User: How can a small helical protein grip a site where an exposed, greasy loop lies beside strands carrying charged side chains? The target is the putative major epididymal secretory protein he1 of sand flies (Phlebotominae), or possibly one domain of it.

Target sequence: MLRYLILAAFIPAILATEGVTTCAAGHDSPIQVTVEGCPVAPCDITLGGEAIMRVVFQAYQDIPSFSPRTIAFLLGIPVPYTLPPEIVNHACDHLEDGECPIPYGTVVTYVFRLPVGPNYPPTNNLQIELSLMDPSNNVINCVRVPINAVP

Starting minibinder: SSELRKRLIRFFIRDMRSEYPRLASIVRREVRRRARGLTTSSEKRRELIEILREILRDNPDLSPDDRTQADAMIELVEDISDDELEEFLRELA

Backbone model:
């Protein structure tokens, strides 16, 4: 009994990344966001590499499919960034513990990969806004992650 | 800092015109038509946000990238100071 309770309480608390924030538009937040290798934001991402984010969320309606939308901000100003179409178009293939259609009330984990091109300048004070969009372009949920792009 | 933000705003608008010309054309046309007589930053901000929301609603054939740029523009306009908004509108004109 005690062994199981200690492990359960310990594992969820360690997995969540501290310092992720809400989006300015008042959209719903995911239940939990974990950036691999980043216990506390800002998260360092190597230029030419990627960040791997686990987004846990609950479906508040049936979700036939969804896609990620990413906006990068520097000092609060949008800067150019485009997700590869293969990431945008195949989000349902990256549910760790579910599949599309996602029924109402279901909790799923989406594994999102954020590539960072080698040609971006090294910088800090970036924020990555990740929105999960339904087919009607409604925001299912949204989160902001402070990042540093490092050599 | 305010000058750096204004330079980033100018870059954002110039990049939008170059890479998203259909969106840029629609936005510029609607702003010229609807904001011409407005005198306060508050009125201009409200009207610009409404224009952008109407563009998203009324143009279902916009690409996903165009839609992302329009959403980014709404977030920008909601966030920036009055002085930065005037810079935005000056560059857009």
């Amino acid at each position: 009994m005690l062994r199981y309770l200690i492990l359960a309480a310990f594992i969820p608390a360690i997995l969540a990344t501290e310092g992720v924030t809400t989006c300015a538009a008042g959209h719903d937040s995911p239940i939990q966001v974990t950036v691999e290798g980043c216990p506390v934001a800002p998260c360092d991402i190597t230029l030419g590499g990627e960040a791997i984010m686990r987004v846990v969320f609950q479906a508040y309606q049936d979700i036939p499919s969804f896609s990620p939308r990413t906006i990068a901000f520097l000092l609060g100003i949008p800067v150019p960034y485009t997700l590869p179409p293969e990431i945008v178009n195949h989000a349902c293939d990256h549910l760790e513990d579910g599949e599309c259609p996602i029924p109402y009330g279901t909790v799923v984990t989406y594994v999102f990969r954020l590539p960072v091109g080698p040609n971006y300048p090294p910088t800090n004070n970036l924020q990555i806004e990740l929105s999960l969009m339904d087919p009607s372009n409604n925001v299912i949920n949204c989160v902001r992650v402070p990042i540093n792009a490092v050599p | 800092s305010s000058e750096l933000r204004k330079r980033l705003i100018r870059f954002f608008i110039r990049d939008m015109r170059s890479e998203y010309p259909r969106l840029a054309s629609i936005v510029r046309r609607e702003v010229r038509r609807r904001a011409r007589g407005l005198t306060t930053s508050s009125e201009k901000r409200r009207e610009l946000i409404e224009i952008l929301r109407e563009i998203l609603r009324d143009n279902p054939d916009l690409s996903p990238d165009d839609r992302t740029q329009a959403d980014a523009m709404i977030e920008l306009v909601e966030d920036i100071s009055d002085d930065e908004l005037e810079e935005f509108l000056r560059e857009l004109a």

Model: It has to cover nonpolar surface while accommodating the charges. Binder helix 1 lies along the target stretch from Leu74 to Pro80, while helix 4 reaches both that loop and the strands bearing Arg69, Ile71, Glu129 and Arg144. All structures and outcomes here are computed, not measured, with each effect drawn from comparing predicted interfaces.

User: The first trial is p.Leu8Tyr/p.Glu75Trp. Binder Leu8 touches target Leu74, Leu75 and Ile77, and binder Glu75 forms a salt bridge with target Arg144, near target Glu129. Is binding preserved, improved or reduced?

Model: Greatly reduced, by prediction, with no reliable bound arrangement. The rings may be too bulky, and the salt bridge cannot survive, but the two substitutions cannot be judged separately.

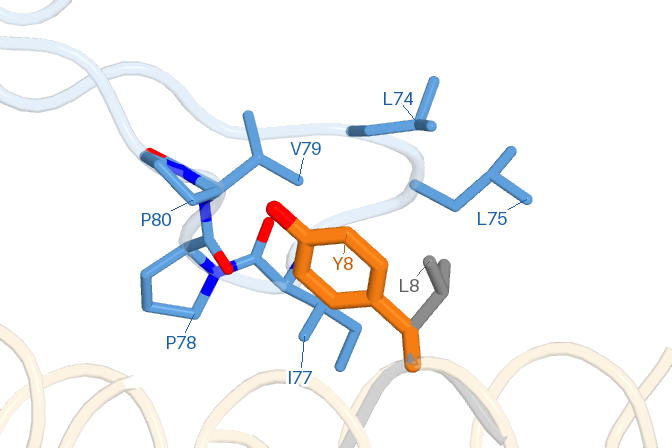
p.Leu8Tyr overlaid on the earlier pose near target Leu74, Leu75 and Ile77, with the old side chain gray, the new one orange and target residues blue. Only one of the repeated predictions is pictured each time, with dashes for its possible hydrogen bonds; the text goes by what most predictions agree on, which may be fewer bonds.

User: Binder Ile51, in helix 3, has no steady target contact. Does p.Ile51Val weaken or strengthen the grip?

Model: It strengthens the predicted grip and becomes the running best. Val51 makes no steady contact either, so the contacts do not explain the gain.

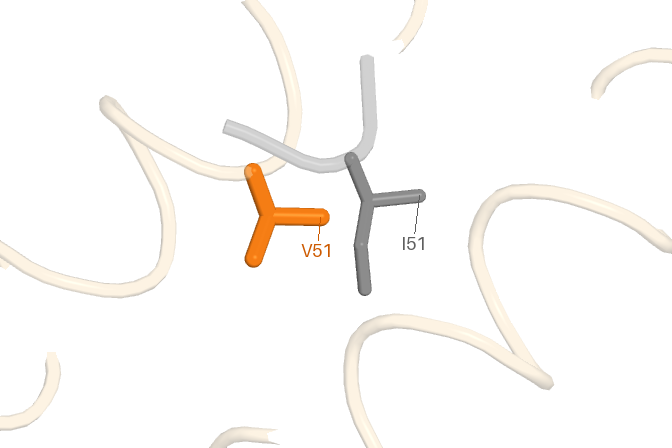
p.Ile51Val, with no target residue close enough to draw.

User: Binder Arg5 hydrogen-bonds to the backbone of target Leu75 and touches Ile77, while binder Phe12 rests on target Pro78. Is p.Arg5Leu/p.Phe12Ile worth synthesizing for tighter binding?

Model: No, it is predicted to bind far worse, and no convincing complex emerges. Losing the charged side chain or the ring that covers the proline could be responsible.

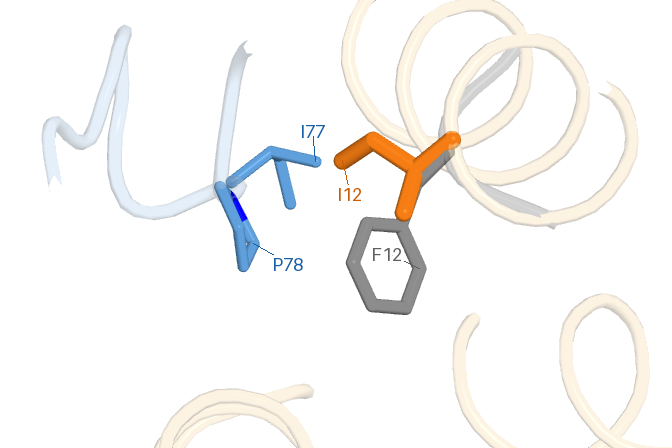
p.Phe12Ile overlaid on the earlier pose, beside target Ile77 and Pro78.

User: Binder Leu8 touches three target residues, Leu74, Leu75 and Ile77, and binder Leu76 meets target Ile77 and Pro78. Assess whether p.Leu8Ala/p.Leu76Met gains or loses affinity.

Model: It is expected to lose a great deal. The binder shifts, and Ala8 reaches only target Ile77, whereas Met76 keeps both of leucine's partners. That suggests alanine is too short to cover the loop.

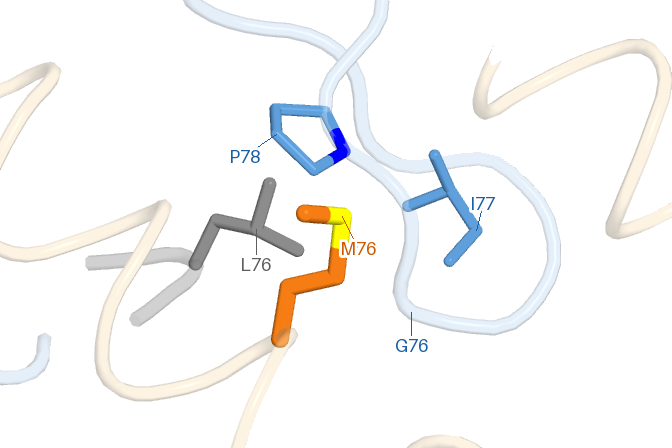
p.Leu76Met beside target Gly76, Ile77 and Pro78.

User: Binder Leu4 leans on target Leu75. Is p.Leu4Glu an upgrade?

Model: No, more of a sidegrade in the predictions, and it is not carried forward. Glu4 still touches target Leu75, perhaps through its methylene groups while the charge stays in water.

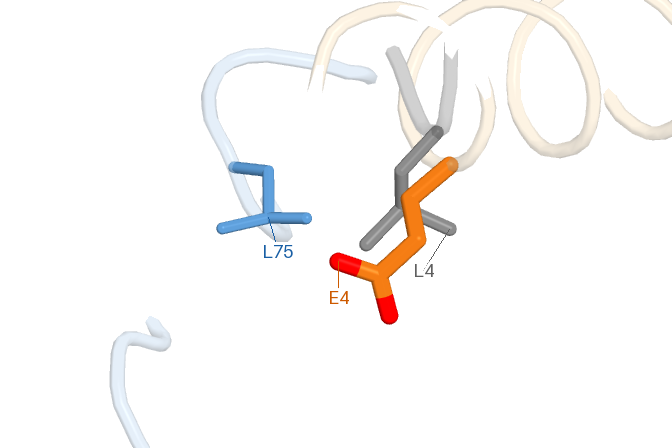
p.Leu4Glu beside target Leu75.

User: Binder Arg67 only grazes target Asn137, and binder Ile80, in a loop, grazes target Ile77. What's the binding outcome of p.Arg67Lys/p.Ile80Phe?

Model: A large predicted reduction. Lys67 has no steady contact, and Phe80 remains marginal. Helix 4 seems to resettle: binder Asp71 loses its salt bridge to target Arg69, while binder Thr68 gains a hydrogen bond to that arginine. These changes do not clearly explain so large a loss.

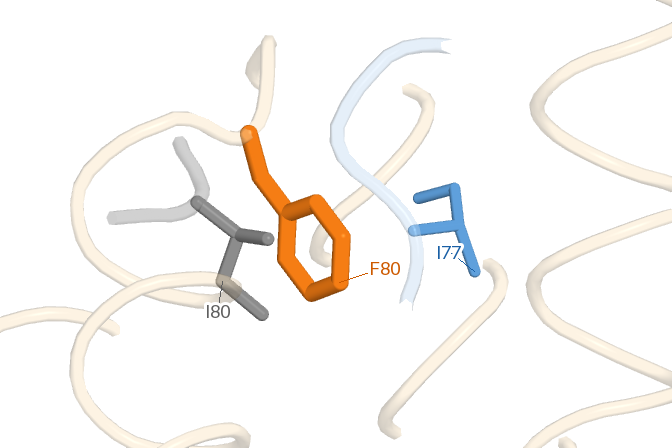
p.Ile80Phe near target Ile77.

User: Binder Arg5 meets the backbone of target Leu75 and touches Ile77. With p.Arg5Phe alone, is binding preserved, improved or reduced?

Model: Sharply reduced in the prediction, which finds no dependable pose. A rigid, neutral ring seems a poor replacement for a long, flexible, charged side chain, even beside a greasy loop.

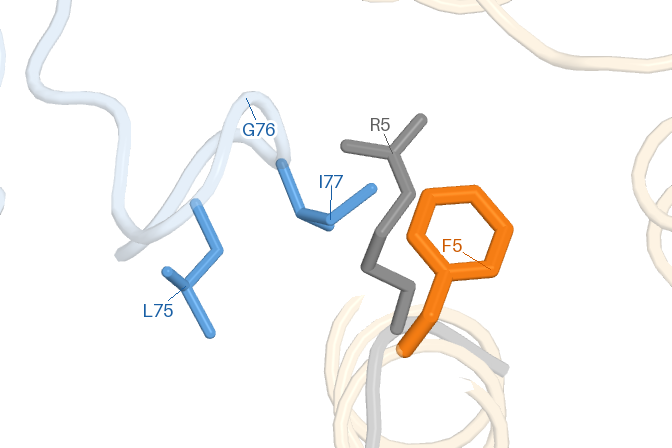
p.Arg5Phe overlaid on the earlier pose, near target Leu75, Gly76 and Ile77.

User: Binder Ala72 nestles against target Ile71 and Pro78. Does p.Ala72Asp weaken or strengthen the grip?

Model: It weakens the predicted grip severely, leaving the binder without a credible placement. A carboxylate between two nonpolar residues would probably shed its water and get little in return.

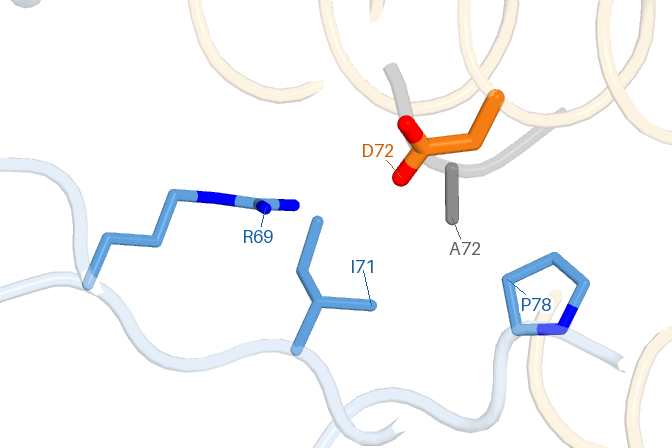
p.Ala72Asp with target Arg69, Ile71 and Pro78.

User: Binder Ile9 touches target Ile77. Is p.Ile9Tyr worth making for tighter binding?

Model: No, it probably binds much worse, as the prediction settles on no trustworthy complex. The long phenol side chain may not fit where a compact aliphatic one does.

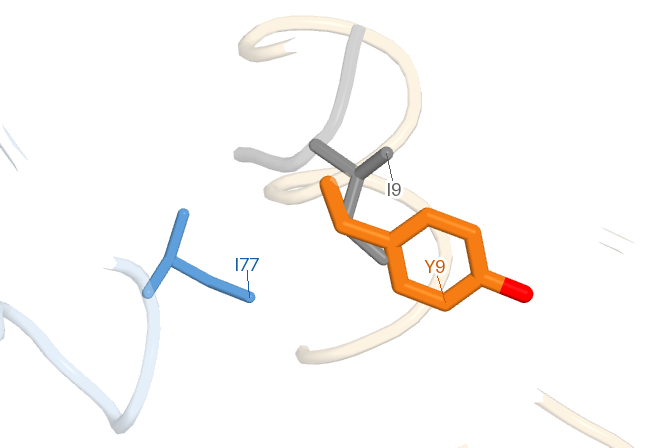
p.Ile9Tyr beside target Ile77.

User: Binder Leu76 contacts target Ile77 and Pro78, while binder Phe88, in helix 5, has no steady target contact. Assess the affinity of p.Leu76Ser/p.Phe88Leu.

Model: It is predicted to lose heavily, with no well-defined docking. Small, polar serine would leave greasy surface uncovered, although the change at 88 might also disturb the binder's fold.

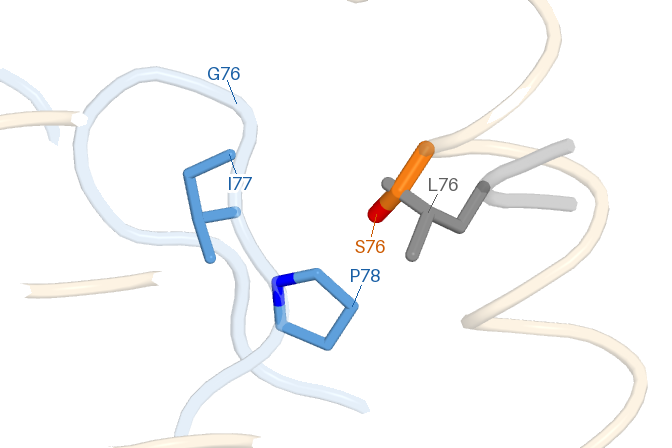
p.Leu76Ser beside target Gly76, Ile77 and Pro78.

User: Is p.Arg5Ala an upgrade? Again, the arginine it replaces contacts target Leu75 and Ile77.

Model: No, a major predicted downgrade, without a reliable pose. Since a small residue fares as poorly as phenylalanine, crowding alone is an unlikely explanation. Length, positive charge or both seem to matter.

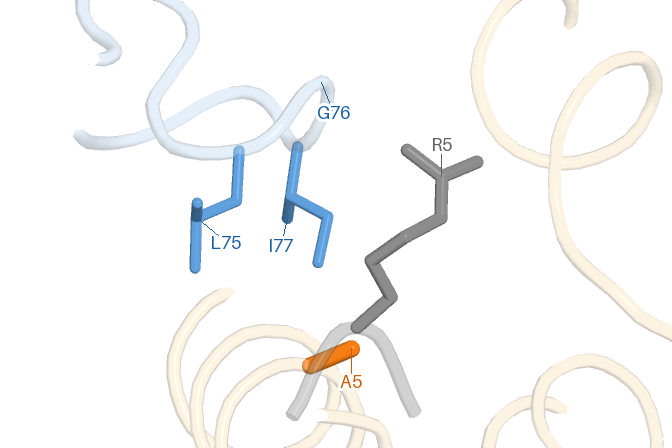
p.Arg5Ala near target Leu75, Gly76 and Ile77.

User: What's the binding outcome of p.Ala72Val, at the binder alanine facing target Ile71 and Pro78?

Model: A predicted improvement, and it joins Val51 in the running best. Val72 keeps both partners and may fill the nonpolar space more fully. Binder Thr68 gains a hydrogen bond to target Arg69, while binder Asp71 loses its salt bridge there, so that bridge looks dispensable.

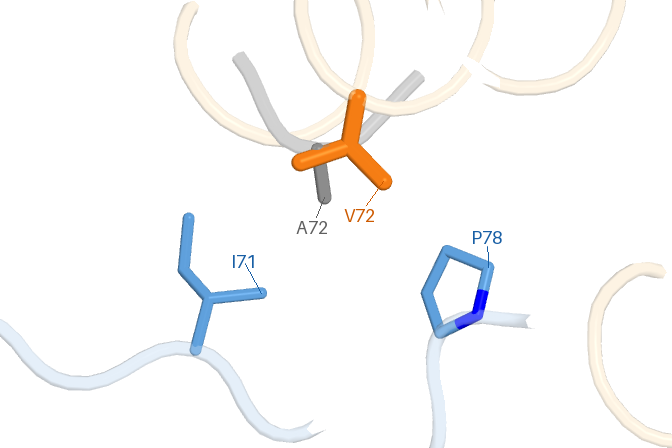
p.Ala72Val beside target Ile71 and Pro78.

User: Binder Val72 touches target Ile71 and Pro78, and binder Leu76 now touches only Pro78. Is binding preserved, improved or reduced following p.Val72Ala/p.Leu76Met?

Model: Improved, by prediction, making this the running best. Met76 reaches both target Ile77 and Pro78, Ala72 keeps valine's partners, and binder Asp71 regains its salt bridge.

This design differs from the earlier p.Ile51Val design only by Met76, so methionine earns the credit, perhaps because its flexible chain molds to the loop. That also implicates Ala8 in the loss with p.Leu8Ala/p.Leu76Met.

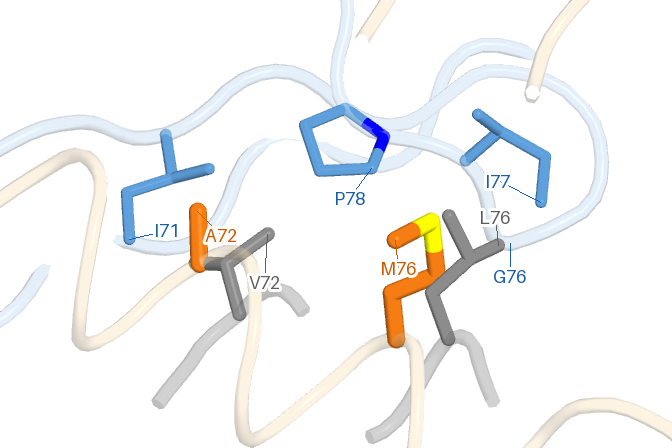
p.Val72Ala/p.Leu76Met with target Ile71, Gly76, Ile77 and Pro78.

User: Binder Arg5 now touches target Leu75 and hydrogen-bonds to its backbone, and binder Phe12 covers target Pro78. Does p.Arg5Tyr/p.Phe12Met weaken or strengthen the grip?

Model: It greatly weakens the predicted grip, and no believable complex forms. That fits the other neutral replacements at position 5, though removing the ring at 12 may contribute.

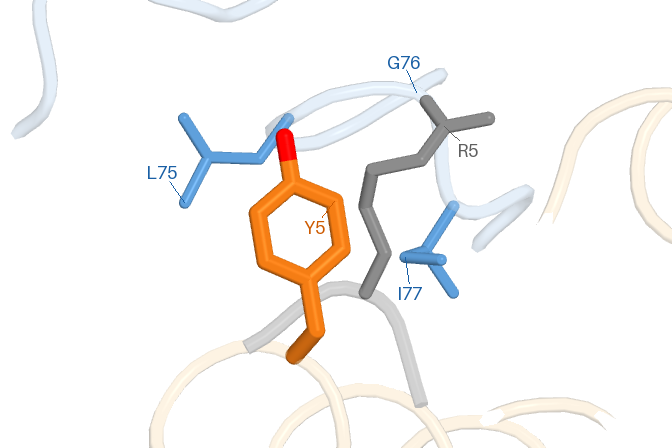
p.Arg5Tyr near target Leu75, Gly76 and Ile77.

User: Binder Arg5 has those same contacts with target Leu75, and binder Asp71 lies against target Arg69 in a salt bridge. Is p.Arg5Lys/p.Asp71Ile worth synthesizing?

Model: Yes, likely worth it: predicted binding improves, and both enter the running best. Lys5 touches target Leu75 without the hydrogen bond, suggesting that a long, positive side chain matters more than that bond. Binder Ile71 gives up the salt bridge but still contacts target Arg69, plausibly along its aliphatic stem. Neither substitution can be credited alone.

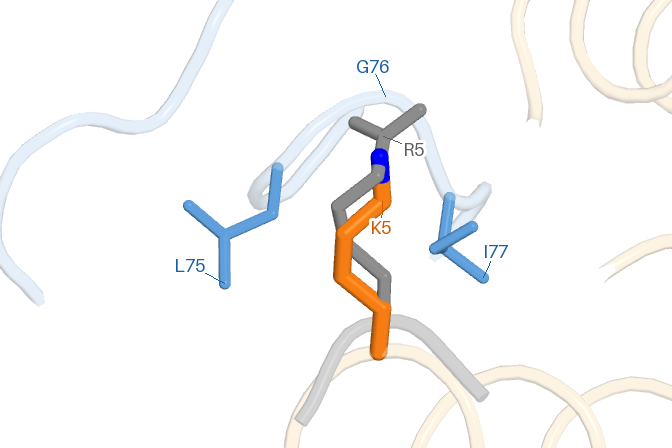
p.Arg5Lys near target Leu75, Gly76 and Ile77.

User: Binder Leu4 touches target Leu75, and binder Ile9 touches target Ile77. Assess whether p.Leu4Asp/p.Ile9Lys gains or loses affinity.

Model: It is expected to lose substantially. Asp4 has no steady contact, and although Lys9 reaches target Leu75 and Ile77, binder Leu8 lets go of target Leu74 and Ile77, and binder Phe11 of target Pro80. The added charges may displace helix 1 from the loop, and new polar contacts elsewhere do not compensate.

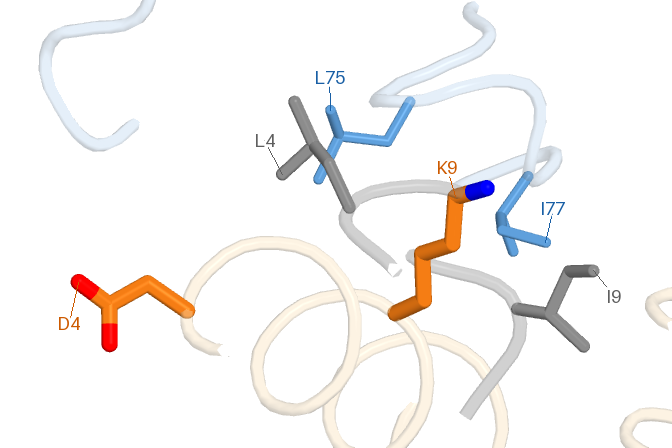
p.Leu4Asp/p.Ile9Lys near target Leu75 and Ile77, with the old binder overlaid on the new pose.

User: Binder Ile9 contacts target Ile77, and binder Ala72 contacts target Ile71 and Pro78. Is p.Ile9Met/p.Ala72His an upgrade?

Model: No, a steep predicted downgrade. Met9 retains target Ile77. His72 keeps target Pro78, trades target Ile71 for Phe73 and hydrogen-bonds to Glu129, while binder Thr68 and Ile71 both lose target Arg69. The larger, polar ring may lever helix 4 off the strand, though Met9 could share the blame.

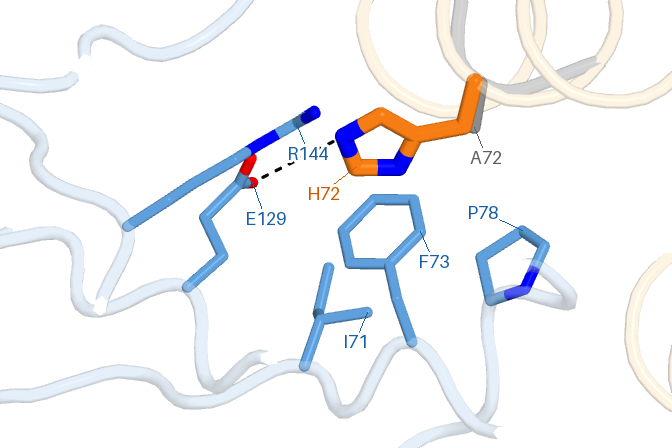
p.Ala72His with target Ile71, Phe73, Pro78, Glu129 and Arg144, the old binder overlaid on the new pose.

User: Binder Ile71 touches target Arg69. Binder Glu75 touches target Phe73 and pairs with Arg144, close to Glu129. What's the binding outcome of p.Ile71Asp/p.Glu75Arg?

Model: A large predicted reduction. Asp71 restores its salt bridge with target Arg69. Arg75 keeps target Phe73 and pairs with Glu129, but brings positive charge near target Arg69 and Arg144. Because earlier leading designs carry Asp71, that repulsion and the lost Arg144 pairing are the likelier causes.

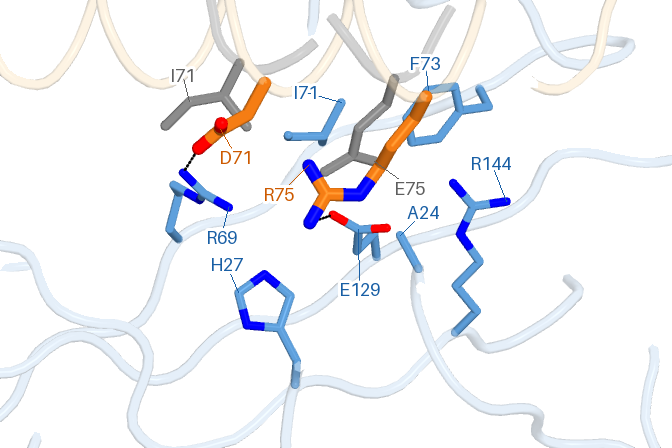
p.Ile71Asp/p.Glu75Arg with target Arg69, Phe73, Glu129 and Arg144.

User: Which design is best overall, and what does this target want?

Model: The best carries p.Arg5Lys/p.Ile51Val/p.Asp71Ile/p.Leu76Met. It is predicted to bind far better than the starting design, with a confidently modelled interface.

Final sequence: SSELKKRLIRFFIRDMRSEYPRLASIVRREVRRRARGLTTSSEKRRELIEVLREILRDNPDLSPDDRTQAIAMIEMVEDISDDELEEFLRELA

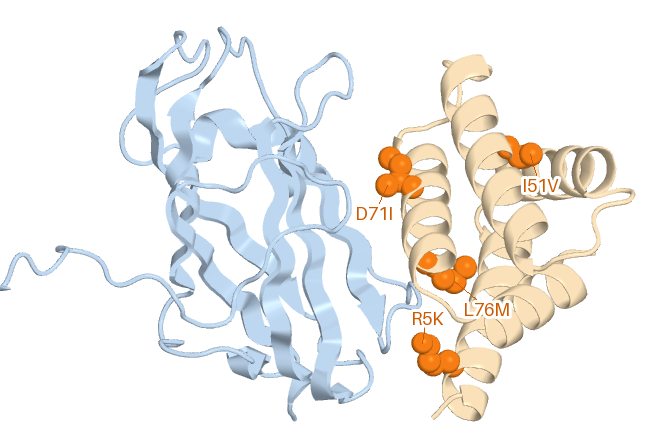
The whole final complex, with the target pale blue, the binder pale orange and side chains that differ from the start as orange spheres.

The predictions favor closely fitted nonpolar cover for the target's loop. On binder helix 1, Leu8 spans target Leu74, Leu75 and Ile77, Ile9 meets Ile77, and Phe11 and Phe12 cover Pro80 and Pro78. Position 5 favors a long, positive side chain, arginine or lysine, while position 4 tolerates glutamate in place of leucine.

On binder helix 4, they favor a small nonpolar residue at 72 against target Ile71 and Pro78, and methionine at 76 against target Ile77 and Pro78. Binder Thr68 and Ile71 rest against target Arg69, where no salt bridge seems necessary, and binder Glu75 pairs with target Arg144.

They disfavor neutral replacements at binder position 5, tyrosine at 9 and aspartate at 72. With less certainty, since these come in pairs, they also argue against shrinking or enlarging Leu8, replacing Phe12, and placing histidine at 72, serine at 76 or arginine at 75.